Side-chain substitutions in a minibinder against a Flavobacteriaceae ATPase

Target ATPase sequence, possibly one domain of the protein: MESTDNSIVIQQIFDKPINIVWEAISNPKQMQQWFFEQIEDFKPEIGFKTSFVVTVEDRIYTHLWELTDVIPQKKIVYNWKYLEHQGNANVIFELFEVENKTKLVLTNLGLESFPNNIPEFTHQSCVDGWNYFIKNSLKNYLSQ

Starting minibinder sequence: MVRVRERPIEGGMYLYTLDLGPLLPSGADVVEVVRSPQGRFTVAAARRADRPDVTIALSPAERELVIRLLREWRRSR

A model of the two together, with the target as the first chain:
């Protein structure tokens, strides 16, 4: 079987224990600092839904999130879509203890379901966005 | 002669790649800057083009200079 693989997997080791990294990815006040400042509410509970708007010039991205799996200190799974566009994706955060540090694995599946004529939704644009959020923004946040 | 490439990326952001030449004291001649949806600029990476596997930490003054150059480029294009 051959498929057009539009999935993304990004890994980063943080020099912090799992409970600290978990708070950073599940506490909305912390998520506002490194992820999206527009996040209005977030609870790491299966079935939790939230939305928030990101506006870039004249383009509007209303994020629609639903958490489909949550394992405290280990895993959060999002159904991730936008009000303004067709499609939906899954975003998976997984935490692993590596000695006294934490490895975060970000997996993004289903990107091919989004419109392919929008520059922000290309595979490379999504890779670059996740690289920034995980390897730069979250890393800097946790290094404070 | 600063050359800038601008590309939209996921998250409502833009990625800018600046080719600066020998402008910065740190020796970095390629700098990547991300613009948030709210317009904040953050230096995401800096390196030498001939050593792309080596990350360079920019000083606060260098980061300020890079962001100022980028803003000037955006106004003039």
């Amino acid at each position: 079987m051959e498929s057009t693989d539009n999935s993304i997997v990004i890994q980063q080791i943080f020099d912090k224990p799992i409970n600290i990294v978990w708070e950073a990815i599940s506490n909305p006040k912390q998520m506002q600092q490194w992820f999206f400042e527009q996040i209005e509410d977030f609870k790491p509970e299966i079935g939790f839904k939230t939305s928030f708007v990101v506006t870039v010039e004249d383009r509007i991205y209303t994020h629609l999130w639903e958490l489909t799996d949550v394992i405290p200190q280990k895993k959060i799974v999002y159904n991730w879509k936008y009000l303004e566009h067709q499609g939906n994706a899954n975003v998976i955060f997984e935490l692993f203890e590596v000695e006294n540090k934490t490895k975060l694995v970000l997996t993004n599946l289903g990107l091919e379901s989004f419109p392919n004529n929008i520059p922000e939704f290309t595979h490379q644009s999504c890779v670059d966005g996740w690289n920034y959020f995980i390897k730069n923004s979250l890393k800097n946040y946790l290094s404070q | 002669m600063v050359r800038v490439r601008e590309r939209p990326i996921e998250g409502g952001m833009y990625l800018y790649t600046l080719d600066l030449g020998p402008l910065l004291p740190s020796g970095a001649d390629v700098v990547e800057v991300v613009r948030s949806p709210q317009g904040r600029f953050t230096v995401a990476a800096a390196r030498r083009a001939d050593r792309p596997d080596v990350t360079i930490a920019l000083s606060p003054a260098e980061r300020e200079l890079v962001i100022r150059l980028l803003r000037e480029w955006r106004r003039s294009r």

The site centres on a helical stretch of the target that includes S125, C126, D128, G129, Y132 and F133, with V54, V56 and R59 on neighbouring strands. The binder meets it mainly through its first two strands, from R7 to L15, with further contacts from V34 and the loop holding P37 and Q38. All structures and outcomes here are model predictions, and none has been measured. Each round alters the parent sequence, meaning the best design up to that point, and is compared with it.

In round 1, M13F is a predicted loss for binding. The binder's M13, in its second strand, rests against the target's G129, Y132 and F133. With phenylalanine there, the model cannot place the binder reliably. A rigid ring may fit less easily than flexible methionine, at least in this starting sequence. The parent is kept.

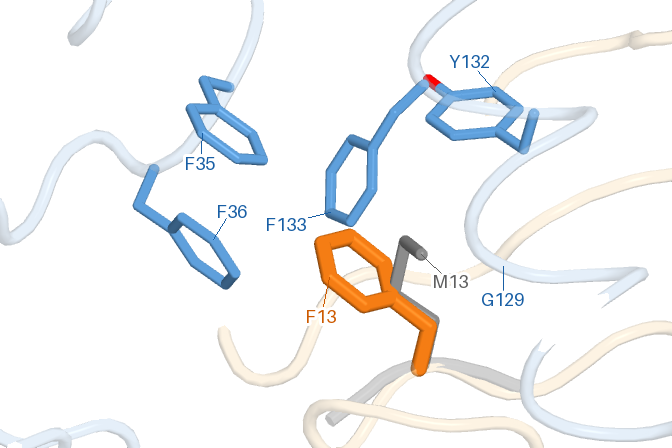
M13F near the target's G129, Y132 and F133, with the variant laid onto the earlier pose; in close-ups the old side chain is gray, the new one orange and target residues blue. Only one of the repeated predictions is pictured each time, with dashes for its possible hydrogen bonds; the description keeps to bonds found in a majority of the models.

With G12Y in round 2, the binder likely ranks below the parent sequence in predicted binding. Its G12, also in the second strand, only grazes the target's V54 and V56, and the tyrosine variant has no dependable placement. A large ring could crowd the site, or the backbone may need glycine's freedom. G12 stays.

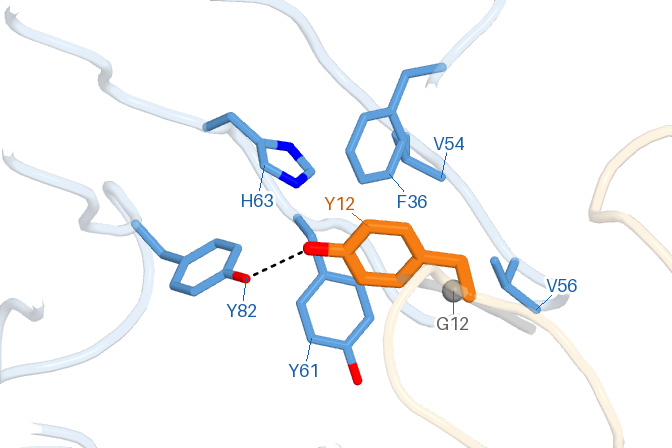
G12Y with the target's F36, V54, V56, Y61, H63 and Y82.

Versus the parent sequence, round 3's R3E+M13F is predicted to bind worse. The binder's R3, in the first strand, has no lasting contact with the target, and the variant's position is again uncertain. M13F alone already had this effect, so little can be learned about the charge reversal. Neither is kept.

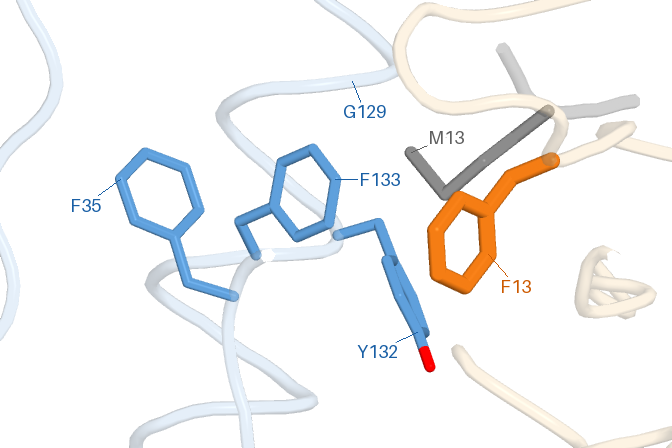
M13F with the target's F35, G129, Y132 and F133.

Per the model, P8H in round 4 probably impairs recognition of the target. The binder's P8 leans on the target's E120, and its backbone hydrogen-bonds to the target's S125. The histidine variant yields no trustworthy complex. Histidine perhaps gives up proline's snug fit without offering a useful interaction in return, and it is dropped.

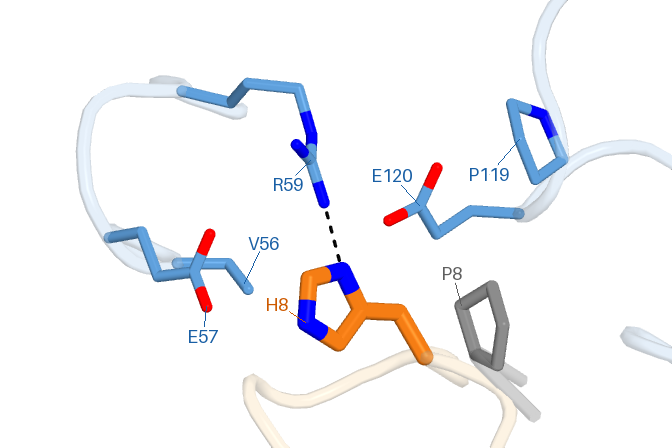
P8H with the target's V56, E57, R59, P119 and E120.

In round 5, R7M+G12A is an expected loss for binding. The binder's R7 forms a salt bridge with the target's D128, which uncharged methionine cannot make, while alanine adds a methyl group near the target's V54 and V56. No reliable arrangement emerges. Either substitution could be responsible, and both are discarded.

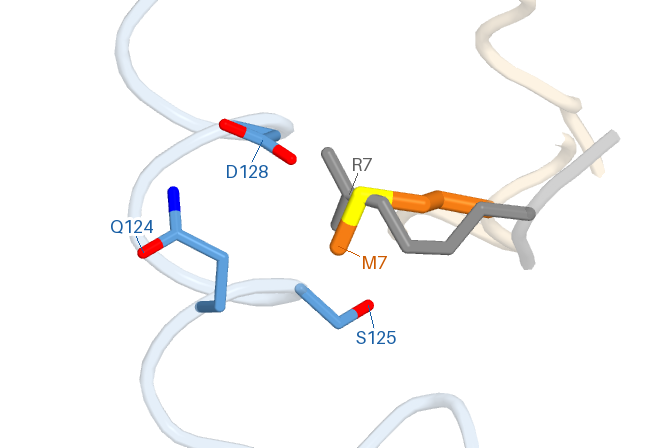
R7M with the target's Q124, S125 and D128.

With V34E+Q38I in round 6, the binder likely ranks alongside the parent sequence in predicted binding, though it sits differently on the target. In the parent, the binder's third-strand V34 touches the target's Y132, and its loop residue Q38 hydrogen-bonds to the target's E37. In the variant, E34 has no steady partner and I38 lies against the target's Y132 and F133. That aromatic patch thus finds another hydrophobic partner, but the tie leaves the parent in place.

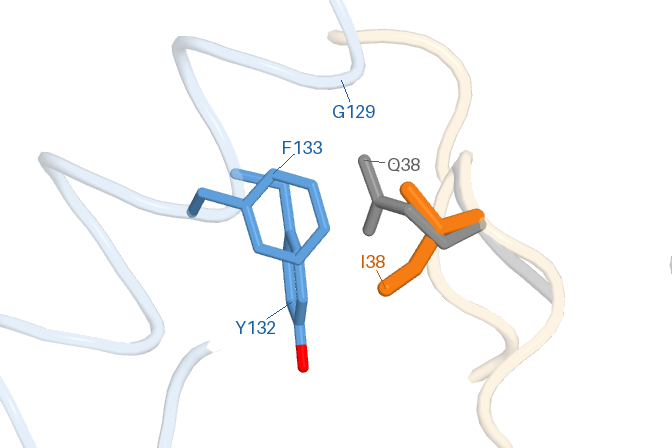
Q38I with the target's G129, Y132 and F133, the old binder laid onto the new pose.

Versus the parent sequence, round 7's R35E+Q38K+R40K is computed to bind worse. Of these binder residues, only Q38 holds a steady contact, with the target's E37. Lysine might seem a good match for that acid, yet the model finds no convincing complex. The three effects cannot be separated, and none of the substitutions survives.

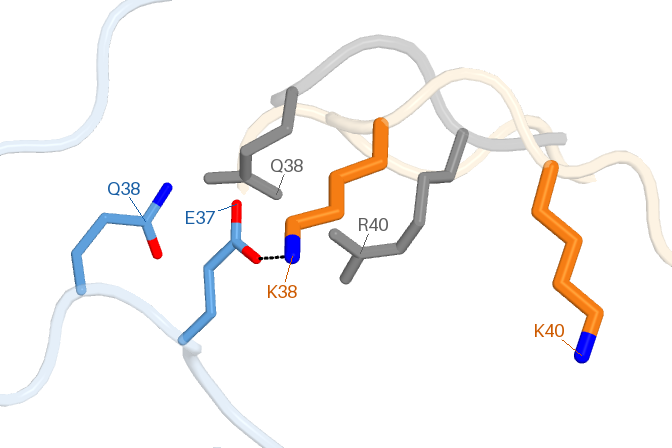
Q38K and R40K with the target's E37 and Q38.

Per the model, R40A in round 8 probably leaves recognition of the target intact. Neither arginine nor alanine at this fourth-strand position engages the target consistently, so the long, charged side chain seems dispensable. With nothing gained, R40 remains.

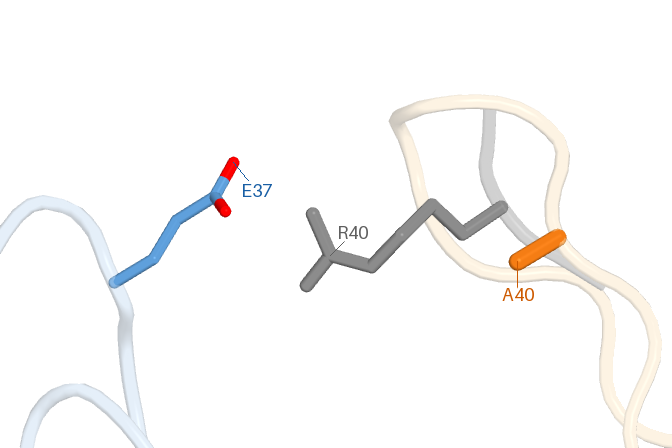
R40A with the target's E37.

In round 9, R35H is a predicted gain for binding. Neither the old nor the new side chain at this third-strand position of the binder keeps a steady hold on the target, so the contacts do not explain the result. H35 enters the parent sequence.

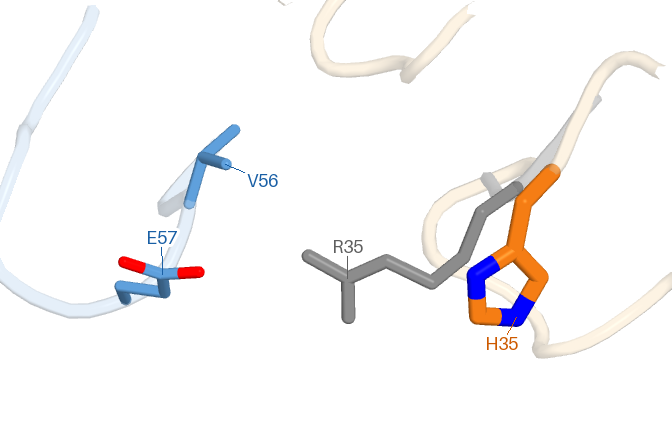
R35H with the target's V56 and E57.

With E10M in round 10, the binder likely ranks far above the parent sequence in predicted binding. Its first-strand E10 hydrogen-bonds to the target's Y82, pairs backbone to backbone with S125 and touches C126. Methionine gives up the bond to Y82 but nestles against the target's C126, G129, W130 and F133. This largely nonpolar pocket plausibly suits a flexible hydrophobic chain much better than a carboxylate, which is costly to strip of water. M10 is carried forward.

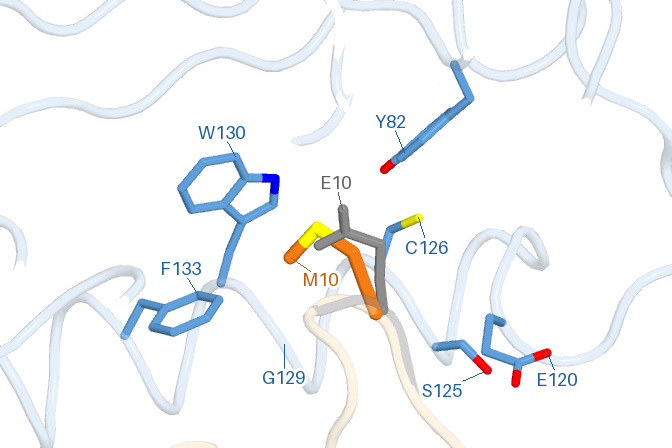
E10M with the target's Y82, E120, S125, C126, G129, W130 and F133.

Versus the parent sequence, round 11's P8R+M13F+A44P is predicted to bind better. The binder's R8 keeps proline's contacts with the target's P119 and E120 and makes a backbone hydrogen bond to S125. It also reaches the target's R59, a like charge that the nearby acid E120 may offset. The binder's F13 meets the target's Y132 and F133, as methionine did, and its loop residue P44 settles against the target's N136, which alanine only brushed. Elsewhere, the binder's P37 gains contact with the target's V54, and its T42 a hydrogen bond to Y132.

All three substitutions are adopted, and none can take the credit alone. M13F fared worse in the starting sequence, so its effect may depend on neighbours such as M10, or the other two substitutions may outweigh it.

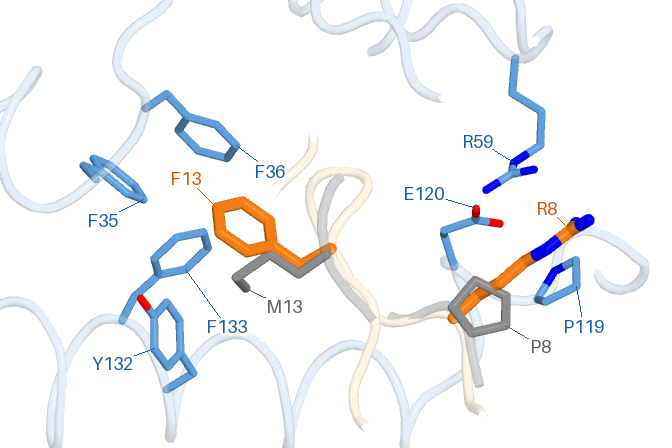
P8R and M13F with the target's F35, F36, R59, P119, E120, Y132 and F133.

Per the model, V34A+R77K in round 12 probably impairs recognition of the target severely. The binder's A34 still touches the target's Y132, but with a smaller side chain, and its T42 no longer rests against that ring. At the binder's C-terminus, K77 lacks the salt bridge that R77 makes with the target's E57. Thinner cover of Y132 and the lost charge pair may both matter. The parent stands.

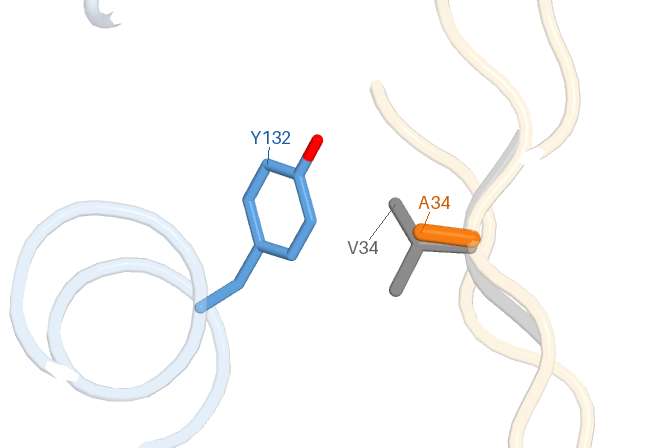
V34A with the target's Y132.

In round 13, V30N is predicted to be binding-neutral. This third-strand position of the binder has no regular contact with the target as either valine or asparagine, which probably explains why a polar group is tolerated. V30 is retained.

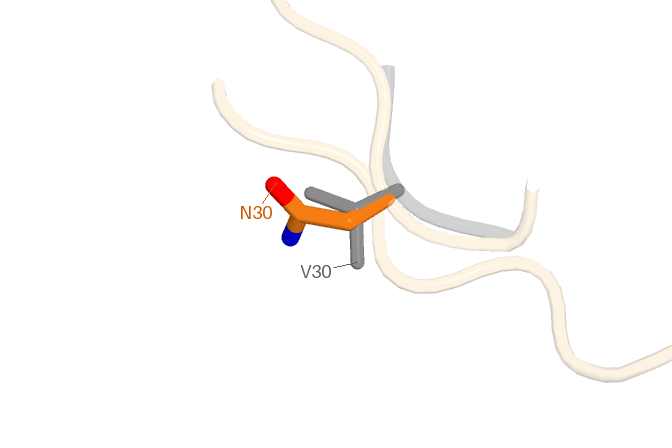
V30N, with no target residue close enough to be drawn.

With H35R+T55E in round 14, the binder likely ranks above the parent sequence in predicted binding. The restored R35 now forms a salt bridge with the target's E57, which histidine did not. The binder's loop position 55 has no steady target contact before or after. The bridge is a tempting explanation, but arginine lacked it and trailed histidine in round 9, so context seems to matter, and T55E is never tested alone. Both join the parent sequence.

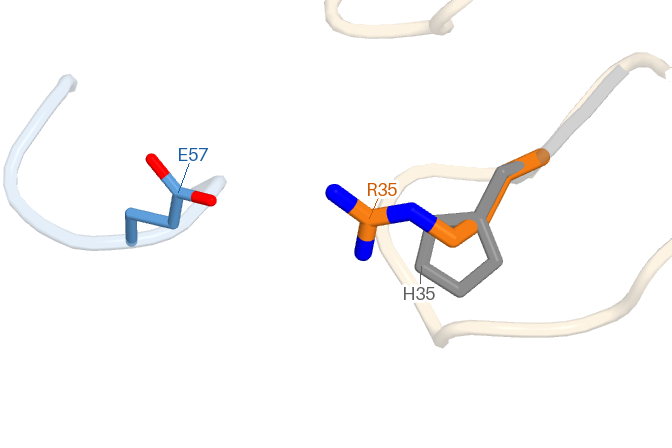
H35R with the target's E57.

Versus the parent sequence, round 15's V34D is predicted to bind far worse. Aspartate still lies against the target's Y132, putting a charge where valine offered a nonpolar surface. The binder's M10 loses its contact with the target's F133 and its backbone bond to S125, and its L15 leaves the target's D128. New salt bridges from the binder's R74 and R77 to E57, and a contact from its I9 to G129, do not compensate. In this pose Y132 appears to want a hydrophobic neighbour; the tolerated E34 of round 6 came with a second substitution and a different pose. V34 stays.

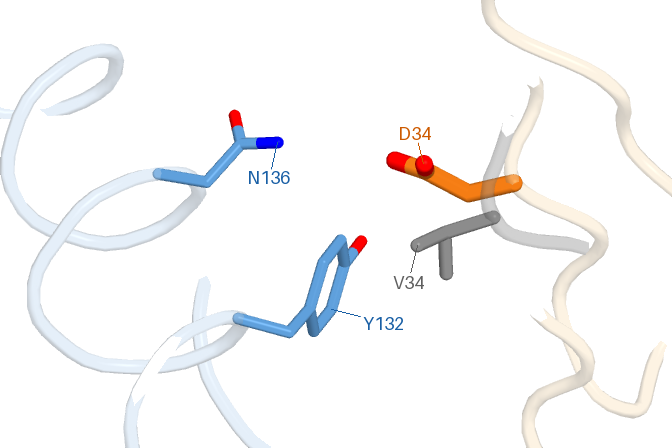
V34D with the target's Y132 and N136.

Per the model, R8K+M10F+F13Y in round 16 probably impairs recognition of the target. The binder's K8 remains close to the target's R59 but lacks the salt bridge to E120 that R8 makes in the parent. Its F10 keeps methionine's contacts and also reaches the target's W80, while its Y13 stays against Y132 and F133 and adds a hydrogen bond to the backbone of the target's F35. Added contacts need not mean a better fit: the lost bridge, a crowded pocket or a buried hydroxyl could each be the cost. All three are set aside.

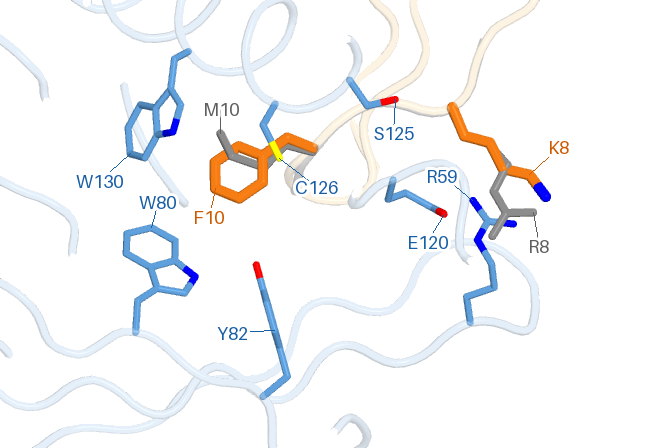
M10F and R8K with the target's R59, W80, Y82, E120, S125, C126 and W130.

In round 17, I9R is a large predicted loss for binding. The binder's first-strand I9 lies against the target's S125 and D128. Arginine could in principle pair with D128, but the model no longer settles on a complex. Compact, branched isoleucine may be needed both for close packing and to steady the strand. I9 is kept.

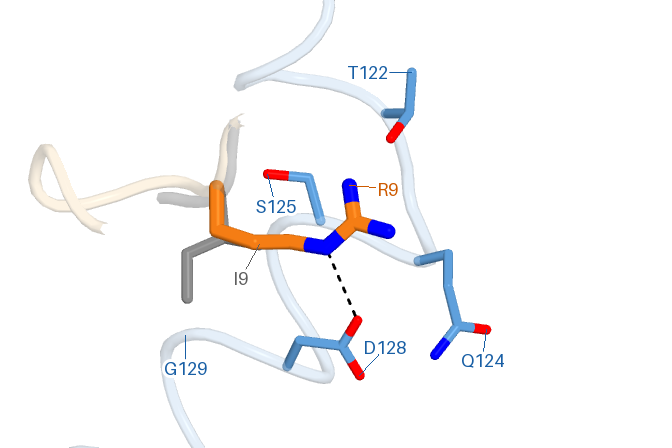
I9R with the target's T122, Q124, S125, D128 and G129.

The best design is the one from round 14, predicted to bind far better than the start and with a confidently modelled interface. It carries P8R+E10M+M13F+A44P+T55E, with position 35 back at arginine.

Final minibinder sequence: MVRVRERRIMGGFYLYTLDLGPLLPSGADVVEVVRSPQGRFTVPAARRADRPDVEIALSPAERELVIRLLREWRRSR

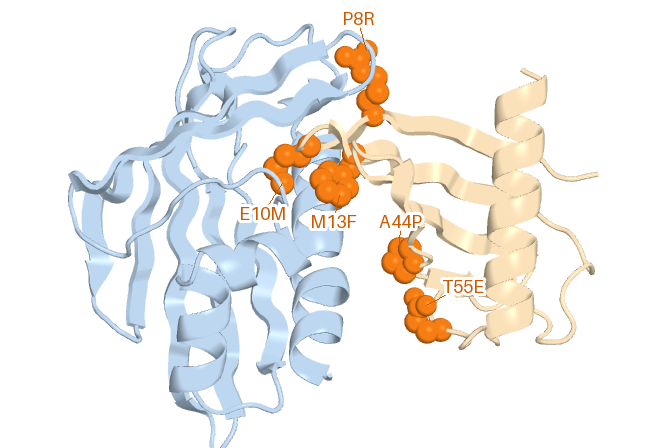
The whole final complex, with the target pale blue, the binder pale orange and the side chains that differ from the start as orange spheres.

The predictions favor a binder whose first strand runs along the target's helix, with backbone hydrogen bonds to S125 and a flexible hydrophobic side chain at position 10 filling the pocket of C126, G129, W130 and F133. Methionine there is the clearest single gain. They also favor isoleucine at binder position 9, and nonpolar cover for the target's Y132 and F133 from V34 and position 13, where phenylalanine succeeds only alongside other substitutions.

Around that core, the best model pairs the binder's R7, R8 and R35 with the target's D128, E120 and E57, although no round isolates the worth of these bridges. The binder's Y14, Q38 and T42 add hydrogen bonds, and its L15, P37 and P44 add packing. Binder positions 30 and 40 appear tolerant of change. The predictions argue against charge at positions 9 and 10, aspartate at 34, histidine at 8 and tyrosine in place of G12. On evidence from combined substitutions only, they also discourage shrinking V34 or enlarging M10 to an aromatic ring.